The target was the glutamine amidotransferase of anthranilate synthase from Bacillaceae, which releases ammonia from glutamine for tryptophan biosynthesis.

Target sequence: MILMIDNYDSFTYNLVQYFGELGEEISVKRNDEITLEEIEQLAPEYLVISPGPCTPDEAGISLEAIRYFSGKIPILGVCLGHQAIAQVFGGEVVKAGRLLHGKTSKIFHDGKTIFSKVDEPFRATRYHSLIVKKEQLPHCLEVSAWTNSNEIMGIRHKELAVEGVQFHPESIMTKAGKQLLQNFLQLYRLEVR

The starting design was a three-helix minibinder: PFDIFYDFAIMYKELDDPKEKKLLILEVIAWIISVDLYKNKEFEEIEKLRERYFKIRLYILNQ

Modelled complex:
């Protein structure tokens, strides 16, 4: 069972649909309607932090859930969720050079973990005004994906089952999106942190 | 200058499948409206928008 922390994103249910097609049961809880204790009681096998229009500081329980459950259950962060992961581990979230209203970019990646068997580069949709700062990225995180101009498009924790992507795997333009979600589920299904 | 219409037109032109073109239109419109609703703190309207967006998306997918 997946618990999705919903940050009021337009496309949360596209993600829910993809995970459901991959055979997973999904519980969706808004970032202001669930506590850490309730998450523990649900005992999810995976935690997913949704996109959203806010900053990481404004994303309800998202930061606290990442802090508490990192190393306890696998975590995937999408767009805002990716930024929240970076922030929890000491990264800096800053304004992107341009506001992105919906645009595709070529995504380069290291071919590991969620990017295994994914074409390089692949095209992905971006809807964001914030980005994780490349300079002084915390030592516990590594960059897993990037654009031609070296914008961070994916991060992972070096030791814990915690990964994030800045782009939208649930977008119609992101053809590899479902594969990335499948890789996350398959890689971490049986792992103990 | 950065223009929503310009970026949309590039994405739209790169799709060949009419169904995918419809899904793209729906996606971009939903995103634009939700940004405005969030800025105005209209959270109940965001819920209604998401529900309607997803129903229309399923309709298009099943065509």
């Amino acid at each position: 069972m997946i618990l999705m922390i919903d940050n009021y994103d337009s496309f949360t249910y596209n993600l829910v649909q993809y995970f459901g097609e991959l055979g997973e049961e999904i519980s969706v809880k808004r970032n202001d309607e669930i506590t850490l204790e309730e998450i523990e009681q649900l005992a999810p096998e995976y935690l997913v932090i949704s996109p959203g229009p806010c900053t990481p500081d404004e994303a309800g329980i998202s930061l606290e859930a990442i802090r508490y459950f990192s190393g306890k259950i696998p975590i995937l962060g999408v767009c805002l969720g990716h930024q929240a992961i970076a922030q929890v581990f000491g990264g800096e979230v800053v304004k992107a050079g341009r506001l992105l209203h919906g645009k595709t970019s070529k995504i380069f990646h290291d071919g590991k973990t969620i990017f295994s068997k994914v074409d390089e580069p692949f095209r992905a949709t971006r809807y964001h005004s914030l980005i994780v700062k490349k300079e002084q990225l915390p030592h516990c995180l590594e960059v897993s994906a990037w654009t031609n101009s070296n914008e961070i498009m994916g991060i992972r924790h070096k030791e814990l089952a915690v990964e994030g992507v800045q782009f939208h795997p649930e977008s119609i333009m992101t053809k590899a999106g479902k594969q990335l979600l499948q890789n996350f589920l398959q890689l971490y299904r049986l792992e103990v942190r | 200058p950065f223009d929503i219409f310009y970026d949309f037109a590039i994405m739209y032109k790169e799709l060949d499948d009419p169904k995918e073109k419809k899904l793209l239109i729906l996606e971009v419109i939903a995103w634009i409206i939700s940004v405005d609703l969030y800025k105005n703190k209209e959270f109940e309207e965001i819920e209604k928008l998401r529900e309607r967006y997803f129903k229309i998306r399923l309709y298009i997918l099943n065509q």

On the target, the site ran from Asp6 and Arg30, past Phe11 and a helix bearing Asn14 and Gln17, to His101, Tyr127 and the Ser171 to Lys175 loop. Every structure here, and every rise, fall or tie in affinity, was computed rather than measured. Each mutant was compared with the reference, the best design up to that point.

Mutant F2Y/S34R/E47N was predicted to be affinity-reducing. Binder Arg34 traded a hydrogen bond to target Ser10 for a salt bridge with Asp9. However, position 2 no longer packed against target Arg98 and His101, and position 47 lost its salt bridge to target Arg30. These losses may have outweighed the new pairing.

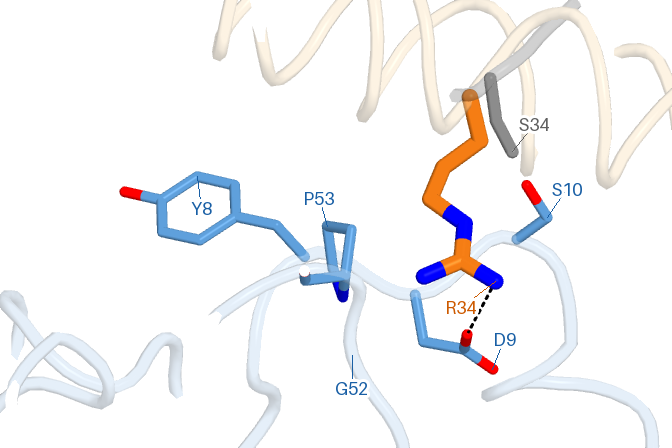
S34R beside target Asp9, Ser10 and Pro53, with the old side chain gray, the new one orange and target residues blue. Each close-up shows one of several predicted models, with close polar atoms joined by dashes; the text follows the consensus of the predictions, so the two can differ.

The computed outcome for I4V was a wash. Valine packed against target His101 as isoleucine had, suggesting that the extra carbon mattered little. The reference stayed unchanged.

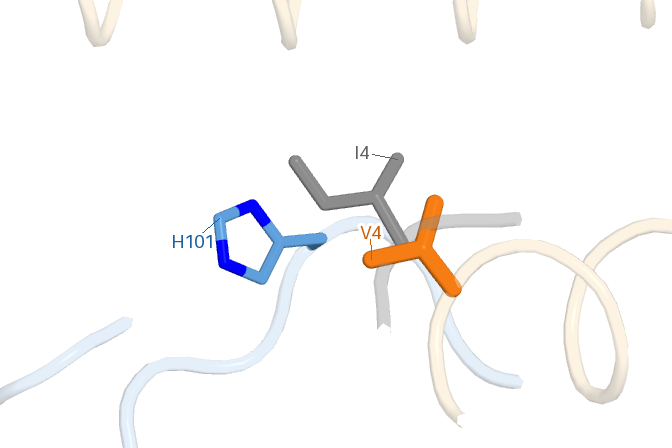
I4V beside target His101.

The E27P/A30Q/E47S swaps severely compromised predicted affinity, and no reliable complex emerged. Binder Glu27 had rested against target Phe11 and hydrogen-bonded to Tyr127, Ser171 and the Ile172 backbone. Proline cannot reproduce that network and tends to disrupt helices, though the other swaps could share the blame.

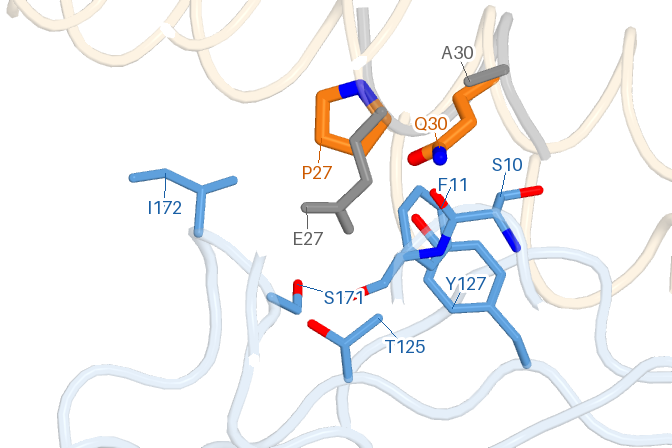
E27P and A30Q laid onto the earlier pose, near target Phe11, Tyr127 and Ser171.

Variant I46S gave a predicted affinity gain and became the reference. Isoleucine, in the binder's third helix, had only grazed target Tyr8, and serine made no lasting target contact, so the contacts did not explain the improvement.

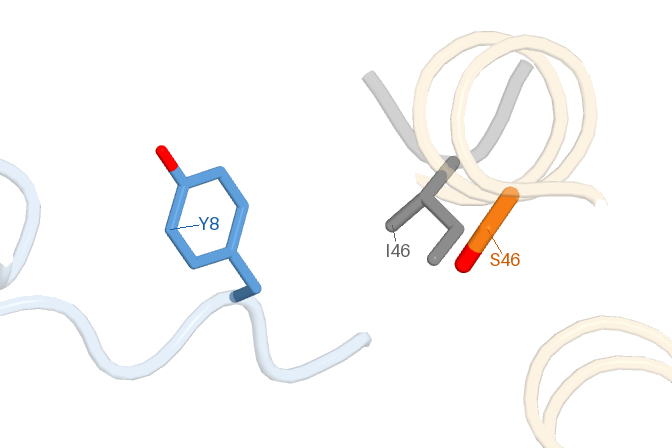
I46S near target Tyr8.

Mutant L23A/E27D/L61I was classed as strongly affinity-reducing in the prediction. Binder Asp27 kept the hydrogen bond to target Tyr127 but lost those to Ser171 and Ile172, plausibly because it was too short. Binder Ala23 and Ile61 both touched target Ile172, but the pose shifted and binder Glu14 lost its salt bridge to target Arg123.

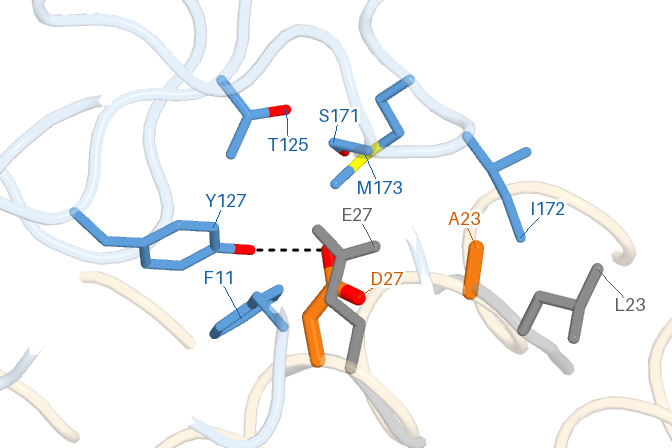
E27D and L23A near target Tyr127, Ser171 and Ile172.

For R57K, the modelled outcome was a loss. Like arginine, lysine hydrogen-bonded to target Asn14 and Gln17, so the contacts offered no clear cause. Arginine's broad, flat guanidinium group may meet these amides with better geometry.

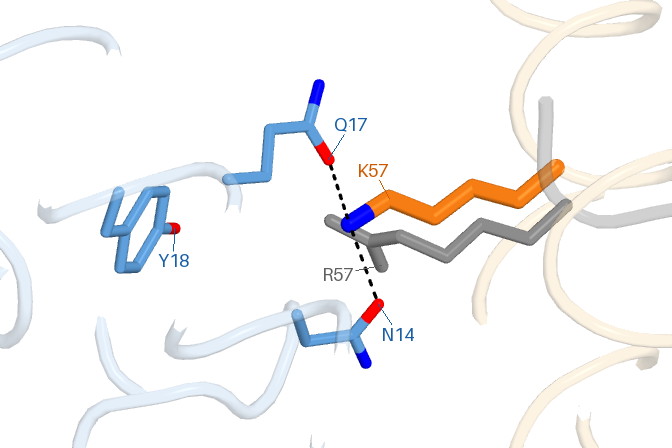
R57K beside target Asn14 and Gln17.

The E27Q swap sharply weakened predicted binding and left no trustworthy pose. Glutamine is about the size of glutamate, but it is neutral and replaces an accepting oxygen with a donor group. This suggested that target Tyr127, Ser171 and the Ile172 backbone favored a full carboxylate.

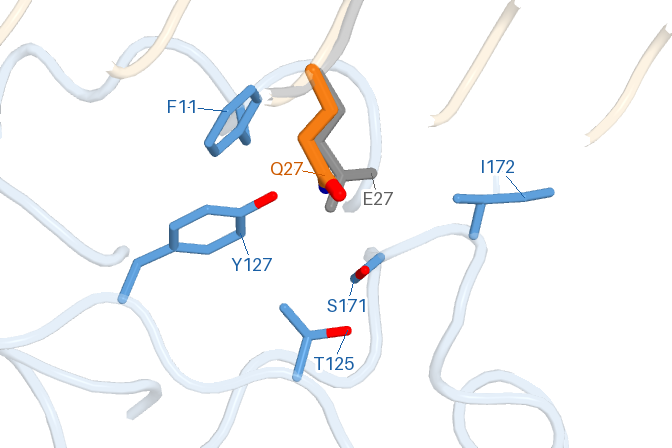
E27Q laid onto the earlier pose, near target Tyr127, Ser171 and Ile172.

Variant R57E brought a large predicted loss. Glutamate kept a hydrogen bond to target Asn14 but no longer packed against it or bonded to Gln17. A shorter side chain with no donor group was probably ill suited to bridging the two.

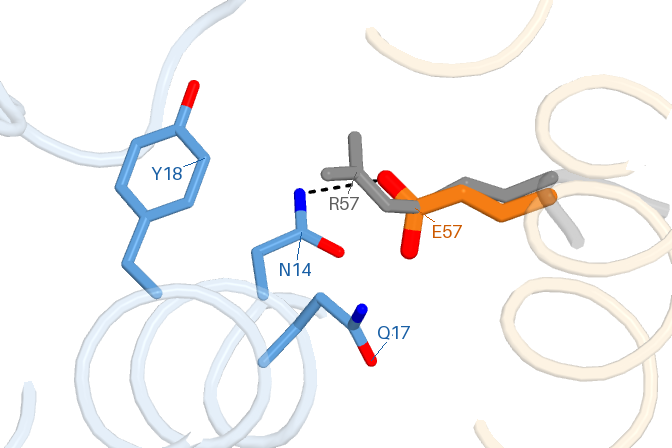
R57E beside target Asn14 and Gln17.

Mutant E20R/F54N/R57I was computed to be strongly affinity-reducing, with no dependable pose. Binder Glu20 had paired with target Lys175, which arginine would be expected to repel. The other swaps removed the ring that lay against target Tyr13 and the donor serving Asn14 and Gln17, so no single cause could be picked out.

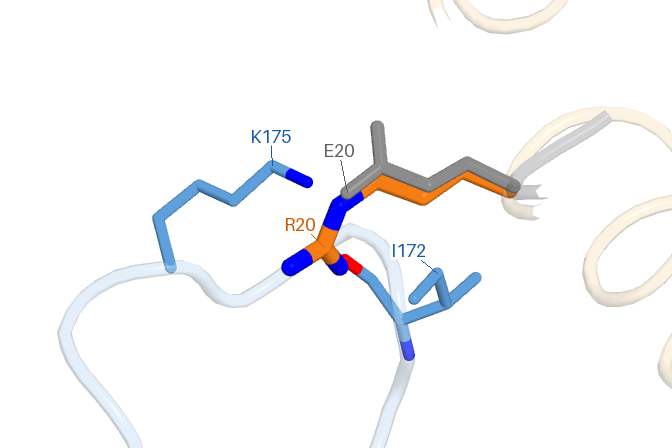
E20R laid onto the earlier pose, near target Ile172 and Lys175.

The predicted outcome for M11S/E27Y/R57S was a heavy loss, and the binder could not be placed with confidence. Binder Met11 had lain across target Gly102, Lys103, Thr104 and Met173, a surface serine is probably too small to cover. The binder's Glu27 carboxylate and Arg57 guanidinium were gone too.

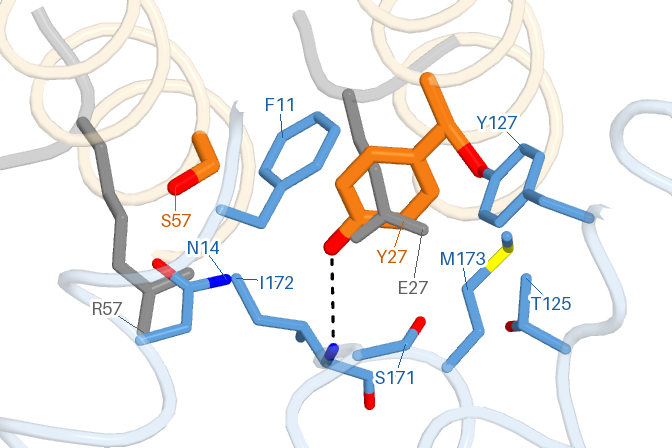
E27Y and R57S near target Phe11, Asn14, Tyr127 and Ser171.

The E14Q/L24Y/E27Q swaps greatly lowered modelled affinity. Binder Gln27 bonded to target Tyr127 but not to Ser171 or Ile172, hinting at what the lone E27Q swap had cost. Binder Gln14 also gave up the salt bridge to target Arg123, while binder Tyr24 touched target Met173 but no longer Ile172.

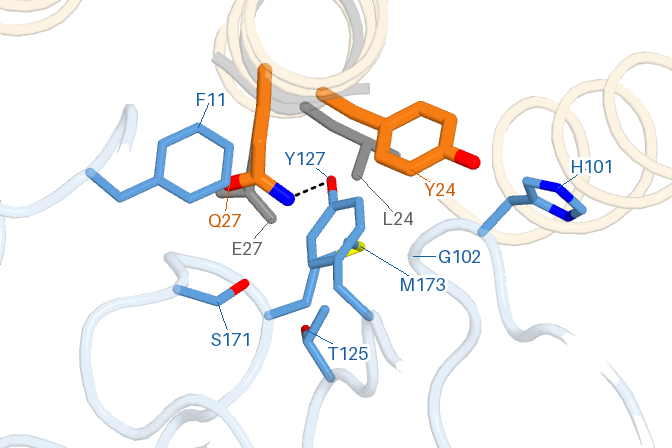
E27Q and L24Y near target Tyr127, Ser171 and Met173.

Variant S34T came out at predicted parity, and the reference stood. Threonine hydrogen-bonded to target Ser10, which serine only brushed in this reference, while binder Tyr38 lost contact with target Cys54. The two effects may have cancelled.

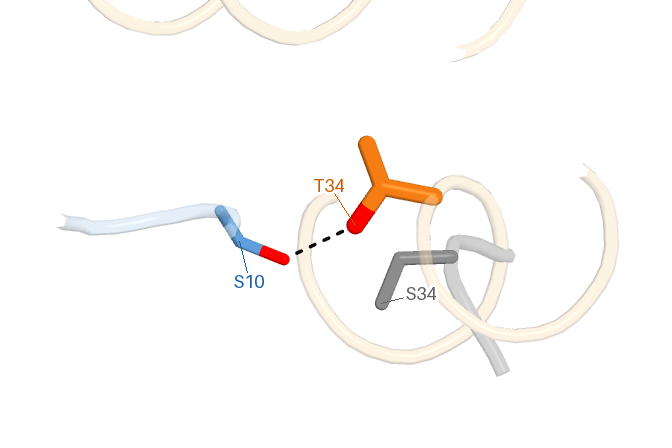
S34T beside target Ser10.

Mutant E27K was predicted to be strongly affinity-reducing and yielded no credible complex. Lysine offered a positively charged donor where glutamate had accepted hydrogen bonds from the target, a likely mismatch.

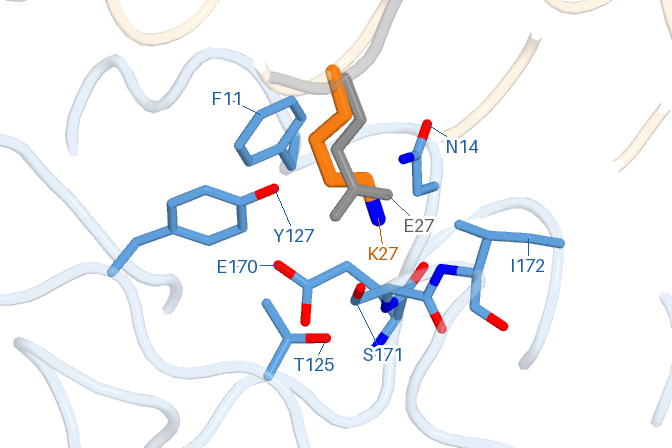
E27K laid onto the earlier pose, near target Tyr127, Ser171 and Ile172.

The computed outcome for W31F/F43K/L61Q was a gain, and this mutant, still carrying I46S, became the reference. Binder Phe31 preserved tryptophan's packing against target Phe11, His101 and Tyr127. Binder Lys43 newly reached target Tyr8, and binder Gln61 hydrogen-bonded to target Gln17, which leucine had scarcely touched. Binder Phe54 packed against that glutamine too. Keeping the aromatic center while extending the edges plausibly helped, but no swap was tested alone.

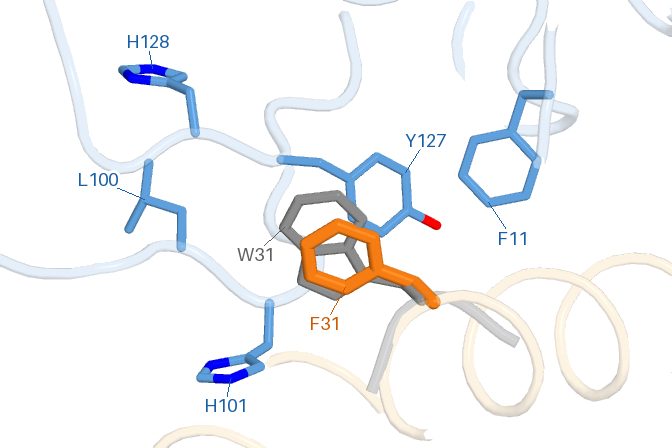
W31F among target Phe11, His101 and Tyr127.

The I32V/E47M/R50K swaps reduced predicted affinity. Binder Lys50 retained arginine's links to target Asp6 and the Asp9 backbone, and position 32 had no lasting target contact either way. Binder Met47 packed against target Tyr8 and Arg30 but could not form the salt bridge with Arg30, one possible cause.

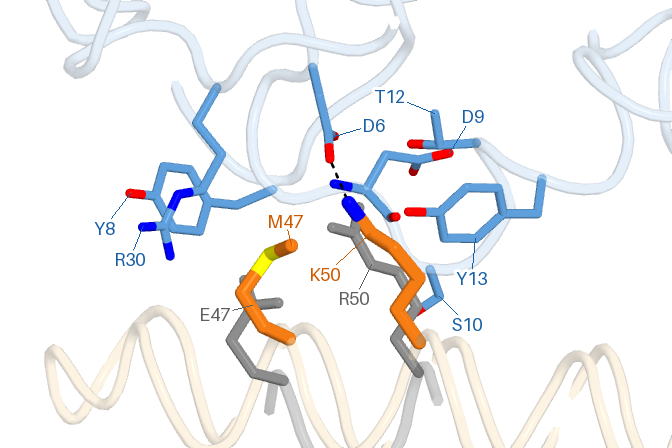
R50K and E47M near target Asp6, Tyr8, Asp9 and Arg30.

Variant E14L/F31A/E47D showed a modelled affinity loss. Binder Asp47 kept the salt bridge to target Arg30 but left Tyr8. Binder Leu14 merely packed against target Arg123, and binder Ala31 fell short of target His101. Each swap gave up something, so the cost may have been shared.

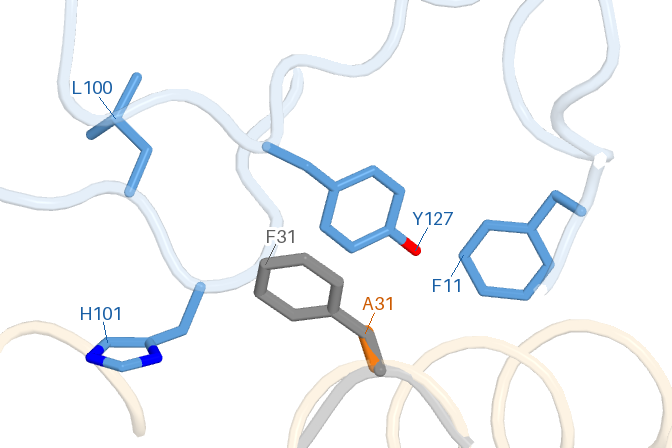
F31A among target Phe11, His101 and Tyr127.

Mutant E20Q/F54T/R57Q was strongly affinity-reducing by prediction. Binder Gln20 lost the salt bridge to target Lys175, and binder Thr54 touched target Tyr13 but not Gln17. Binder Gln57 still hydrogen-bonded to target Asn14 and Gln17, without arginine's packing. Other contacts also lapsed, including the salt bridge to target Arg123, suggesting a generally looser fit.

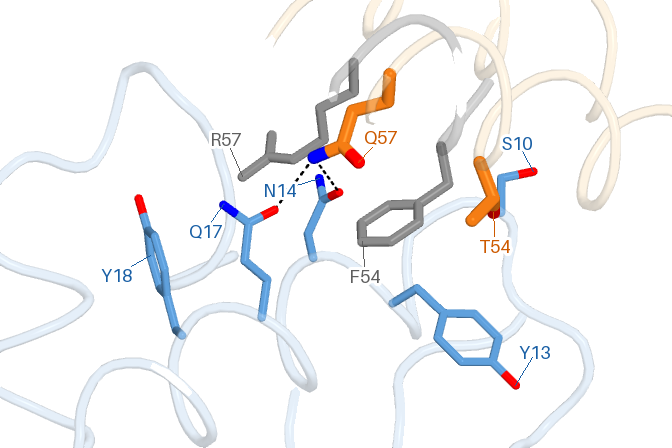
R57Q and F54T near target Tyr13, Asn14 and Gln17.

For L15F/F31L/F54I, the predicted outcome was a large loss, and the pose shifted. Binder Phe15 lay against target Ile172 and Lys175 instead of Met173. Binder Leu31 lost target His101, as did binder Ile4, and binder Ile54 lost target Gln17. Removing the two flat rings while enlarging position 15 may have unseated the binder.

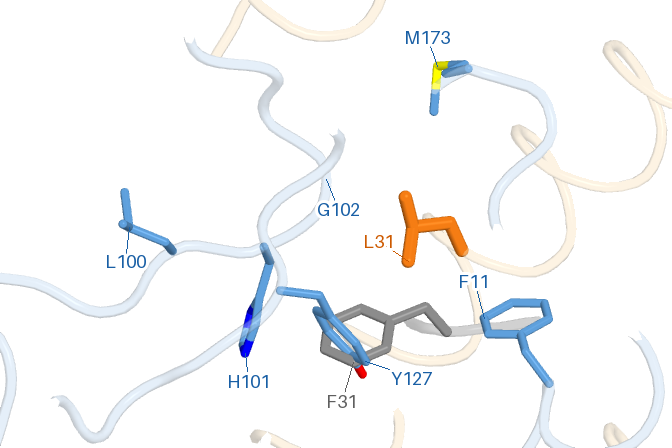
F31L among target Phe11, His101, Gly102 and Tyr127.

The best design overall carried W31F/F43K/I46S/L61Q. Its predicted binding was far better than the start's, and its interface was modelled with confidence.

Final sequence: PFDIFYDFAIMYKELDDPKEKKLLILEVIAFIISVDLYKNKEKEESEKLRERYFKIRLYIQNQ

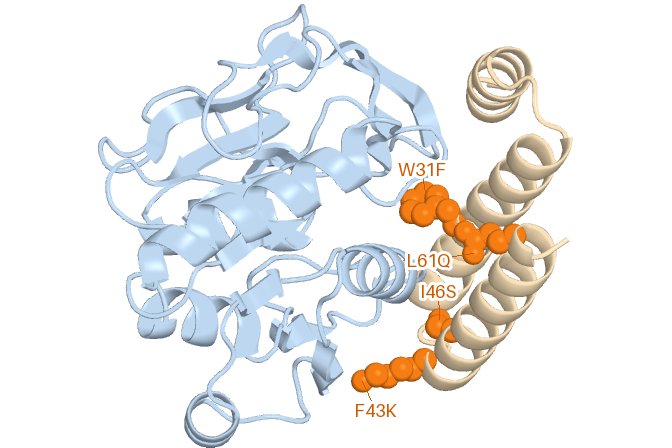
The final complex, with the target pale blue, the binder pale orange and side chains that differ from the start as orange spheres.

The predictions favored, above all, glutamate at binder position 27, accepting hydrogen bonds from target Tyr127, Ser171 and the Ile172 backbone. They also favored arginine at binder position 57, facing target Asn14 and Gln17. Every mutant that altered either fared worse, including the conservative single swaps E27Q and R57K.

Support for the other positions came from contacts and combined swaps, so it was less direct. The favored binder had aromatic rings at 31, against target Phe11, His101 and Tyr127, and at 54, against target Tyr13 and Gln17. Its nonpolar Met11, Leu15, Leu23 and Leu24 covered the target's Ile172 and Met173 patch. Its glutamates at 14, 20 and 47 paired with target Arg123, Lys175 and Arg30 respectively, and its Arg50 with target Asp6. At the binder's edges, the predictions favored Ser46, and Lys43 and Gln61 in company with Phe31, while tolerating Val4 and Thr34. They argued against shortening, neutralizing or reversing the charged anchors, breaking the outer salt bridges, and trading the interface rings for smaller side chains.